Engineer: The target is methylated-DNA--protein-cysteine methyltransferase from an Acidimicrobiaceae bacterium.

Target sequence: MTTSNYTMSMDTPIGRIVLESTGSELVGIQLPSPGLSSFSQSHELPLVLKSAAIQIEEYFARERKVFELPISLRGTSFQQEVWAGLIRIPYGVVVSYGELARDLGRPKTYRAVGQANARNPIPIVVPCHRVVASDGLGGYAGGLDMKLELLTLEGYHS

Starting minibinder: MRDYLDFPRRMFARSPARPEFEQEGNIVIVTMPLMREPDRKVMLIYEMLGDDDPRIVGIRWER

The predicted pose of the binder on its target:
């Protein structure tokens, strides 16, 4: 089945990001990375991408703490459970992989929880940056500097 | 009216947060407390396209 994703890029304090949509839902955010292709979009961007860009600008301006956007999270049932759990972590709160696993009723699965967290297709909006290892920040798809920058924005200690 | 709650109930069956489920047509709302802030709740709004094909279409928060 052929699908055409709409994309737009935007500059943020953590670098240039790319937003992806199927037309009605936000389906992805690509964090800055070497070799990231900017596919500036067609002349008609879906409303969801315009709304997402506005909300992300507000988030970085510390004017928004929650996102209200149509999103589509596709993945295994376990991945969806973990990602729904991420959404339940409030702005400015940091939890460990073990704590998230316990909150899901799966206390022995913290390693698999971490793997699902790393595969989050919509970072920032689905707050995978709010989950850390017990001995440090853990990993982050855009690198630990970006993770710390997001956490510092939200009021985590600098 | 079709009952779309079986799959969401199974998905959250292990959760100690004790989610509340509500259905209107093929829309299922799952209401759960925030972590560390149990007096605040989030609503995950699902559109059910089939019995086990949920899709989040909205997220709303209570104060």
């Amino acid at each position: 089945m052929t699908t055409s994703n709409y994309t737009m890029s935007m500059d943020t304090p953590i670098g240039r990001i790319v937003l992806e949509s199927t037309g009605s839902e936000l389906v992805g955010i690509q964090l800055p990375s070497p070799g990231l292709s900017s596919f500036s979009q067609s002349h008609e961007l879906p409303l969801v991408l315009k709304s997402a860009a506005i909300q992300i600008e507000e988030y970085f301006a510390r004017e928004r703490k929650v996102f209200e956007l149509p999103i589509s999270l596709r993945g295994t049932s376990f991945q969806q459970e973990v990602w729904a759990g991420l959404i339940r972590i409030p702005y400015g709160v940091v939890v460990s992989y073990g704590e998230l696993a316990r909150d899901l009723g799966r206390p022995k699965t913290y390693r698999a929880v971490g793997q699902a967290n790393a595969r989050n297709p919509i970072p920032i909006v689905v707050p995978c940056h709010r989950v850390v290892a017990s001995d440090g920040l853990g990993g982050y798809a855009g690198g630990l500097d970006m993770k710390l920058e997001l956490l510092t924005l939200e009021g985590y200690h600098s | 009216m079709r009952d779309y709650l079986d799959f969401p109930r199974r998905m959250f069956a292990r959760s100690p947060a004790r989610p509340e489920f509500e259905q209107e047509g093929n829309i299922v709302i799952v209401t759960m407390p925030l972590m560390r802030e149990p007096d605040r709740k989030v609503m995950l709004i699902y559109e059910m396209l089939g019995d086990d094909d949920p899709r989040i279409v909205g997220i709303r928060w209570e104060r």

Analyst: All structures and binding effects here are computed, and confirming them would take experiments.

Engineer: The binder's loop residue Arg36 touches target Val93 and Val94 and salt-bridges Glu99, while its strand residue Leu44 rests on target Ala84 and Ile87. True or false: Arg36→Asn with Leu44→Glu weakens binding.

Analyst: True, it is predicted to become far weaker. Asn36 loses the salt bridge, and Glu44 trades target Ile87 for pairing with Arg88. Losing a charge pair and putting a carboxylate beside a nonpolar patch could both hurt.

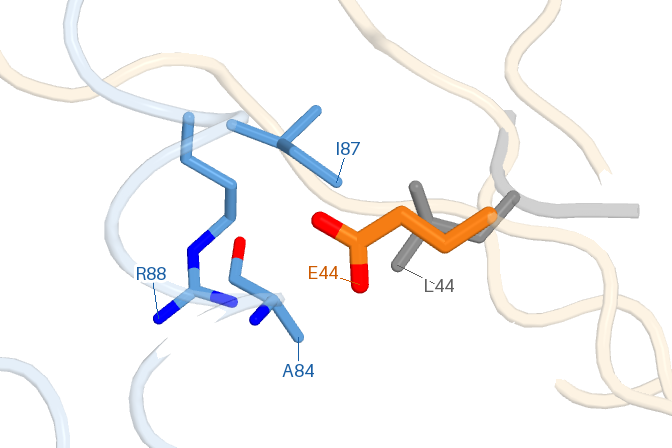
Leu44→Glu near target Ala84, Ile87 and Arg88, with the old side chain gray, the new one orange and target residues blue. Throughout, dashed lines are the polar contacts of just the one model drawn; the discussion ignores those that don't recur across predictions.

Engineer: Binder Arg14 lies against target Gly105 and the like-charged Arg106, and binder Tyr46 grazes target Ala84. Would Arg14→Phe with Tyr46→Asp be a step backward?

Analyst: Yes, predicted binding worsens greatly. The variant has no reliable placement on the target, so contacts cannot explain why.

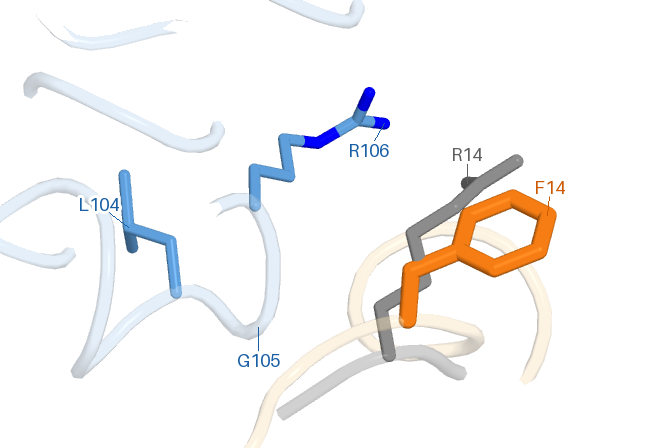
Arg14→Phe, laid onto the earlier design's pose, near target Leu104, Gly105 and Arg106.

Engineer: Returning to both loop arginines, with Arg14→Gln and Arg36→Lys, is binding tightened or loosened?

Analyst: Seemingly neither, by the prediction, so the start remains the working design. Gln14 keeps target Gly105, and Lys36 still pairs with target Glu99, suggesting that either positive side chain serves there.

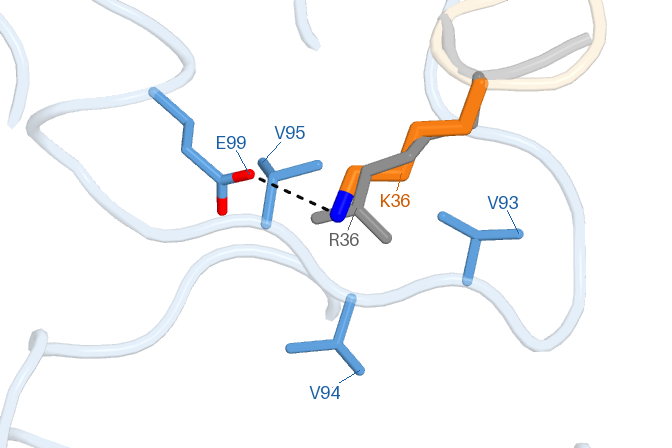
Arg36→Lys beside target Val93, Val94 and Glu99.

Engineer: The binder's loop residue Met35 touches target Arg88, Ile89, Val95 and Asp103, and its strand residue Trp61 covers target Val66 and Glu68. Would Met35→Ile with Trp61→Tyr bind any differently?

Analyst: Yes, more strongly in the model, and both edits carry forward. Ile35 touches fewer residues but keeps the backbone hydrogen bond with target Arg88. Tyr61 adds hydrogen bonds to target Glu68 and the Ile87 backbone, which may help, though neither edit is tested alone.

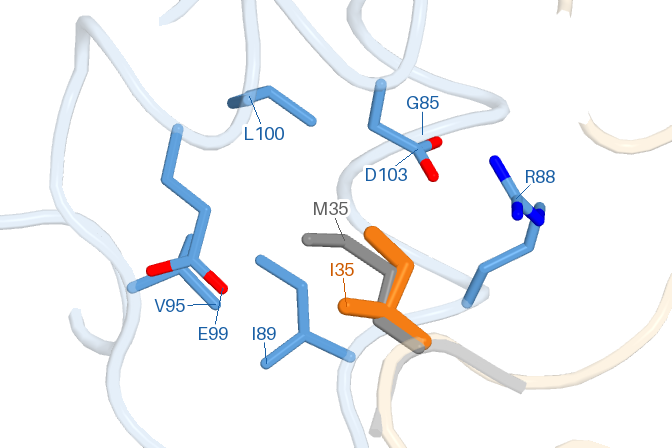
Met35→Ile among target Arg88, Ile89, Val95 and Asp103.

Engineer: Met11, on the binder's helix, meets target Gln80 and Glu81, and its loop residue Leu34 meets target Arg88 and Pro90. State how Met11→Lys with Leu34→Gln alters the interaction.

Analyst: The predicted interaction is diminished. Lys11 hydrogen-bonds to target Ser77, but Gln34 leaves target Arg88, and binder Phe12 leaves target Ala84. The polar gains probably fail to repay the lost packing.

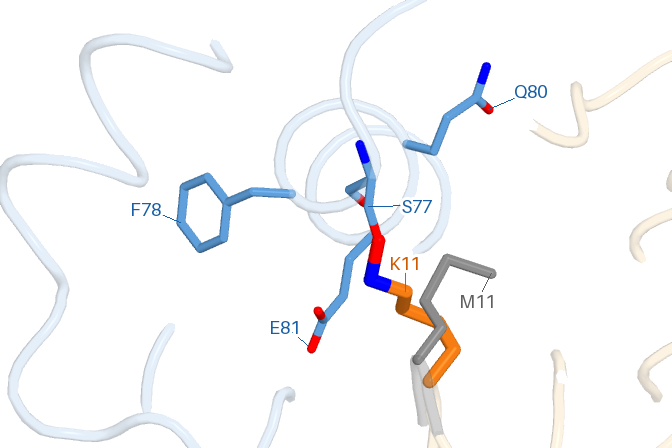
Met11→Lys near target Ser77, Gln80 and Glu81.

Engineer: The binder's strand residue Ile56 touches target Ile71 and Leu73, and its backbone bonds with Leu73's. True or false: Ile56→Pro weakens binding when joined by Arg14→Pro, beside target Gly105 and Arg106.

Analyst: True, computed binding is weaker. Pro14 keeps both neighbours, but Pro56 loses target Ile71 and the backbone bond. Proline has no amide hydrogen to donate, so it likely suits this strand poorly.

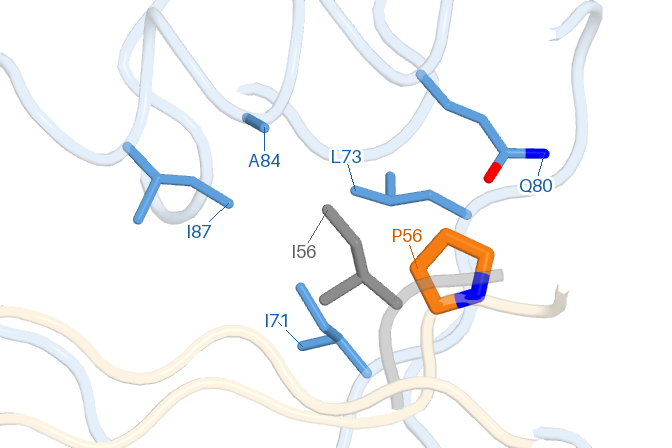
Ile56→Pro among target Ile71, Leu73 and Gln80.

Engineer: The binder's loop residue Pro16 rests on target Asp103. Its strand residue Arg55 pairs with target Glu25, bonds to Ser72 and lies against Arg74. Would Pro16→Lys with Arg55→Val be a step backward?

Analyst: No, a predicted step forward, and both join the working design. Lys16 makes a backbone hydrogen bond with target Asp103, while Val55 sits against target Ser72 and Arg74. That bond and relief from like-charge repulsion plausibly outweigh the lost salt bridge.

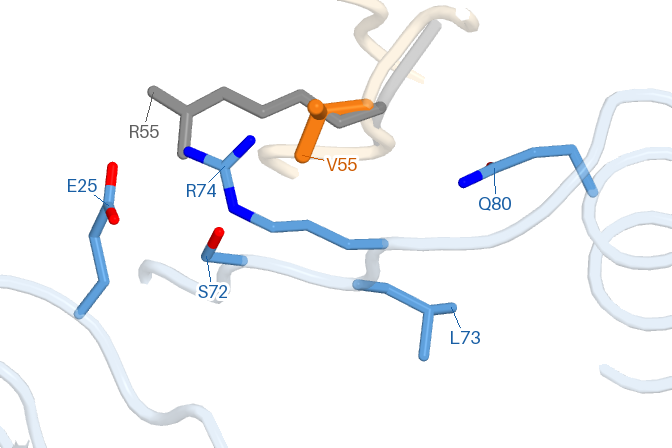
Arg55→Val near target Glu25, Ser72 and Arg74.

Engineer: On the binder's strands, Met32 touches target Arg88, and Leu44 touches target Ala84 and Ile87. With Met32→Leu and Leu44→Phe, is binding tightened or loosened?

Analyst: Loosened, by the look of the model. Leu32 keeps its contact and Phe44 also reaches target Arg88, but binder Ile56 loses its packing and backbone bond with target Leu73. The bulky ring may shift the sheet.

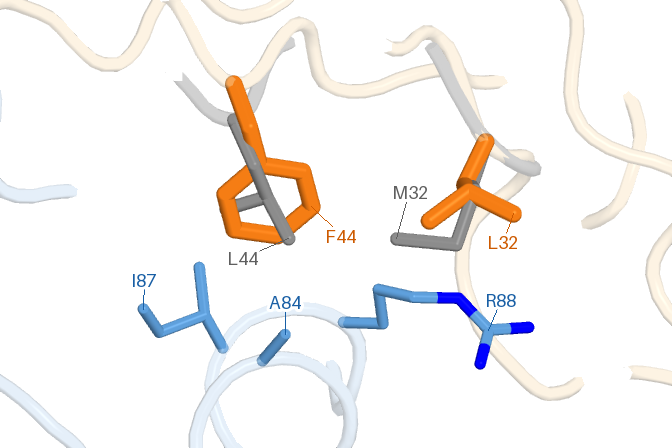
Leu44→Phe and Met32→Leu beside target Ala84, Ile87 and Arg88.

Engineer: Binder Tyr46 now touches target Gln80, and binder Gly58, on a strand, skims target Leu69 and Ile71. Would Tyr46→Asp with Gly58→Ala bind any differently from the working design?

Analyst: Yes, far more weakly in the prediction, with no dependable pose. Both rounds containing Asp46 fare this way, which suggests that a short acid is unsuitable there without isolating it.

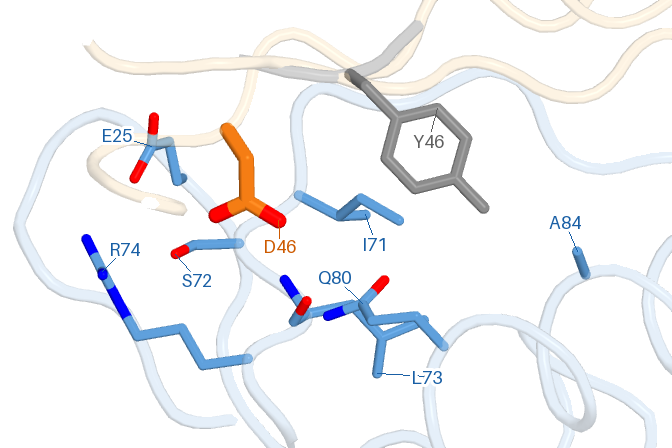
Tyr46→Asp, laid onto the earlier design's pose, near target Leu73, Gln80 and Ala84.

Engineer: The binder's loop residue Glu37 leans on target Pro90. State how Glu37→Val, with Gly58→Val at that lightly touching strand position, alters the interaction.

Analyst: The computed interaction is essentially unaltered, so neither is kept. Val37 only brushes target Pro90, as Val58 does target Leu69. Apparent room for valine at 58 casts further suspicion on Asp46 in the previous round.

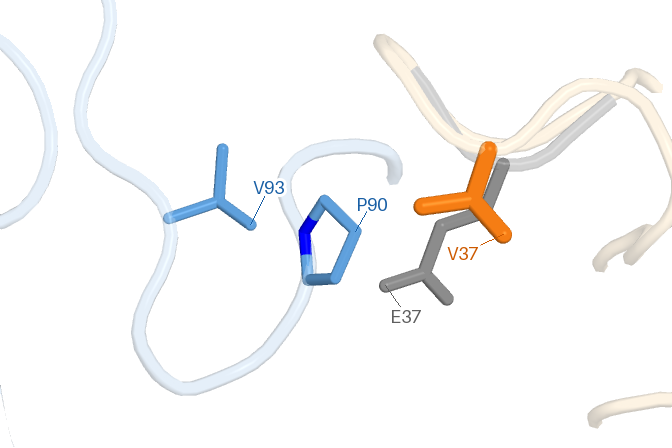
Glu37→Val beside target Pro90 and Val93.

Engineer: Binder Leu34 touches target Arg88 and Pro90, and binder Val55 touches target Ser72 and Arg74. True or false: Leu34→Met with Val55→Ile weakens binding.

Analyst: False; predicted binding barely shifts, and the working design stands. Met34 keeps both contacts and Ile55 adds target Leu73, so similar nonpolar side chains seem interchangeable here.

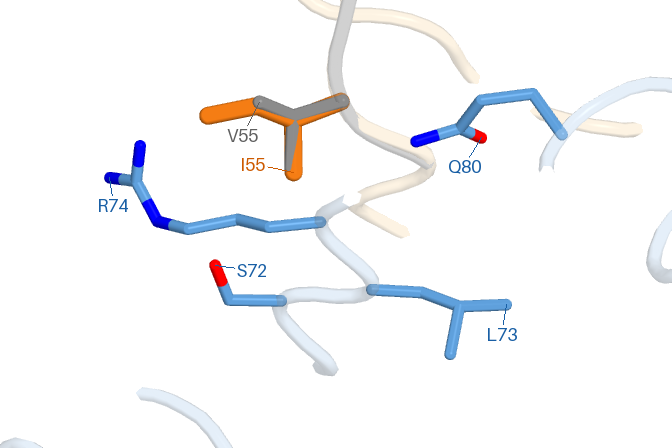
Val55→Ile beside target Ser72, Leu73 and Arg74.

Engineer: Binder Arg14 still touches target Gly105 near Arg106, and binder Leu44 covers target Ala84 and Ile87. Would Arg14→Leu with Leu44→Ile be a step backward?

Analyst: No, the prediction is more like standing still, and neither is kept. Ile44 holds the same contacts, and Leu14 touches target Gly105 and Arg106. Removing that like charge apparently offers little.

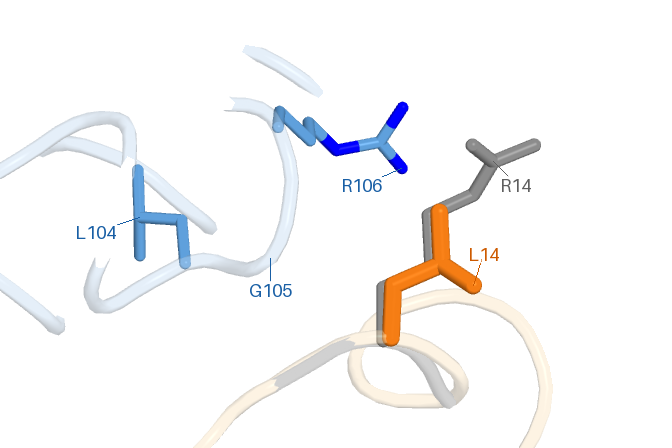
Arg14→Leu near target Leu104, Gly105 and Arg106.

Engineer: Binder Tyr46 rests against target Gln80. With Tyr46→Phe and, again, Leu44→Ile, is binding tightened or loosened?

Analyst: Tightened, going by the model, and both carry forward. Ile44 keeps its contacts and Phe46 only grazes target Gln80 and Ala84, but binder Ile56 gains contact with both, and binder Met11 reaches target Gln80. Dropping the hydroxyl may let these neighbours settle closer, though Ile44 could contribute.

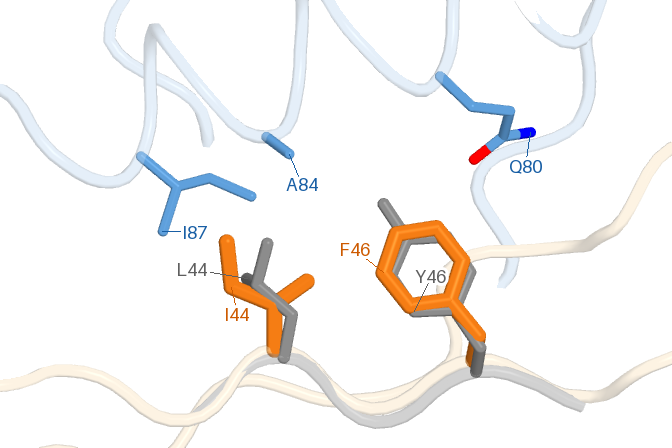
Leu44→Ile and Tyr46→Phe near target Gln80, Ala84 and Ile87.

Engineer: On the binder's strands, Val42 skims target Ile87 and Arg88, while Ile59 sits on target Ile71 and Ile87. Would Val42→Lys with Ile59→Leu bind any differently?

Analyst: Yes, it is expected to bind more weakly. Leu59 keeps both partners and Lys42 meets target Ile87, but binder Tyr61 loses its hold on target Glu68. Either a charge against nonpolar surface or the altered branching could disturb the fit.

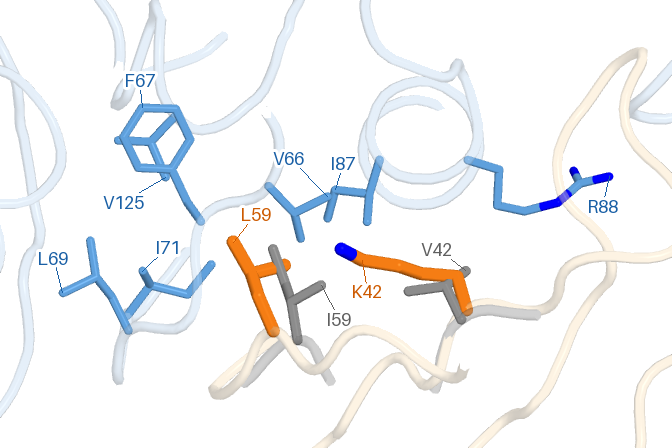
Ile59→Leu and Val42→Lys near target Ile71, Ile87 and Arg88.

Engineer: Neither Pro8 on the binder's helix nor Glu47 on its sheet has a lasting target contact. State how Pro8→Met with Glu47→Arg alters the interaction.

Analyst: The predicted interaction is enhanced, and both enter the working design. Arg47 salt-bridges target Glu25, and binder Ile56 gains target Trp83 and Ile87. Charge pairing is a likely reason, although Met8, still without steady contact, might help through the helix.

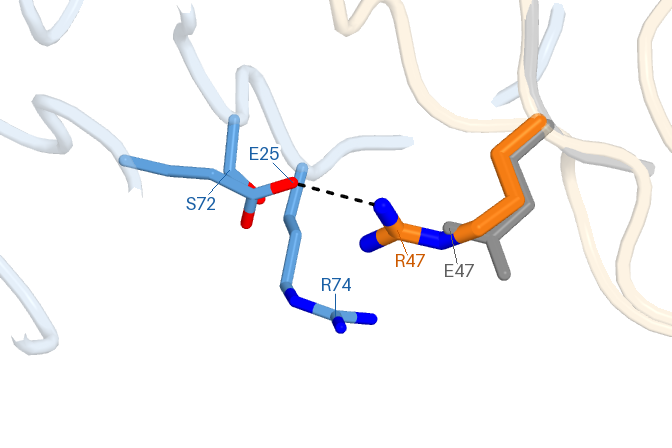
Glu47→Arg near target Glu25, Ser72 and Arg74.

Engineer: The binder's loop residue Asp53 touches target Thr76 and hydrogen-bonds to Ser77, and its Val55 spans target Ser72 to Arg74. True or false: Asp53→Gly with Val55→Ile weakens binding.

Analyst: False; computed binding hardly moves, and neither is kept. Gly53 loses those contacts, and Ile55 exchanges target Ser72 for Gln80. The loop's hydrogen bonds may be worth little, unless Ile55 compensates.

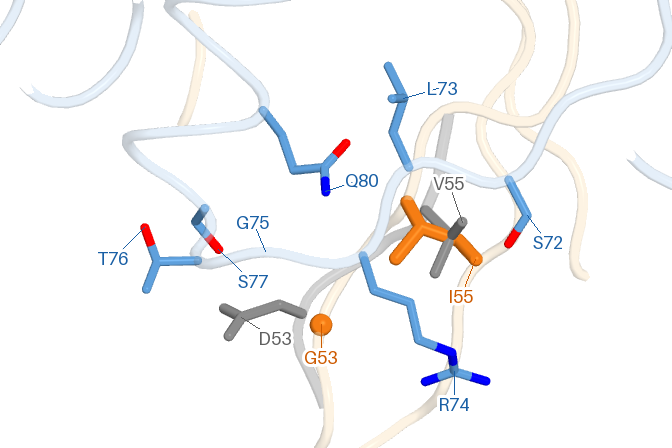
Val55→Ile and Asp53→Gly near target Arg74, Thr76, Ser77 and Gln80.

Engineer: Which design is best overall?

Analyst: The one carrying Pro8→Met, Pro16→Lys, Met35→Ile, Leu44→Ile, Tyr46→Phe, Glu47→Arg, Arg55→Val and Trp61→Tyr. It is predicted to bind far better than the start, with a confidently modelled interface.

Its sequence: MRDYLDFMRRMFARSKARPEFEQEGNIVIVTMPLIREPDRKVMIIFRMLGDDDPVIVGIRYER

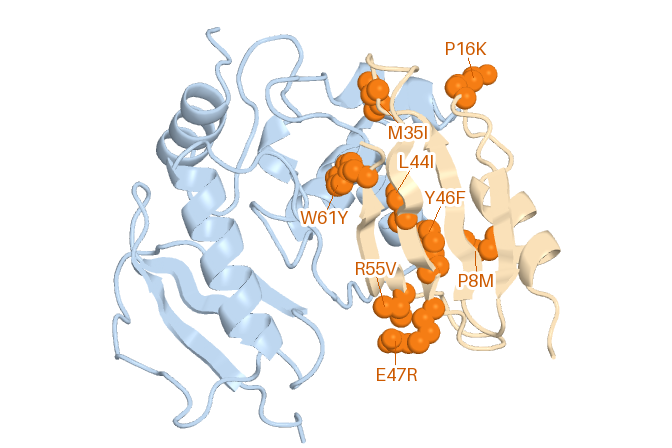
The final complex, with the target pale blue, the binder pale orange and side chains that differ from the start as orange spheres.

Engineer: What does this target want from a binder?

Analyst: The predictions favor medium-sized nonpolar side chains at binder positions 44, 56 and 59, covering target Ile71, Leu73, Trp83, Ala84 and Ile87. Binder Met11, Phe12, Leu34 and Phe46 surround them with more nonpolar surface. Backbone hydrogen bonds join binder Ile56 and Val57 to target Leu73 and Ile71, and binder Lys16, Ile35 and Tyr61 to target Asp103, Arg88 and Glu68, respectively.

They also favor positive side chains at binder positions 36 and 47, facing target Glu99 and Glu25, and valine or isoleucine at 55, beside target Arg74. Because the edits come in pairs, blame is inferred, but the predictions argue against acids at binder positions 44 and 46, a ring at 44, proline at 56, and polar replacements at 11, 34 and 42.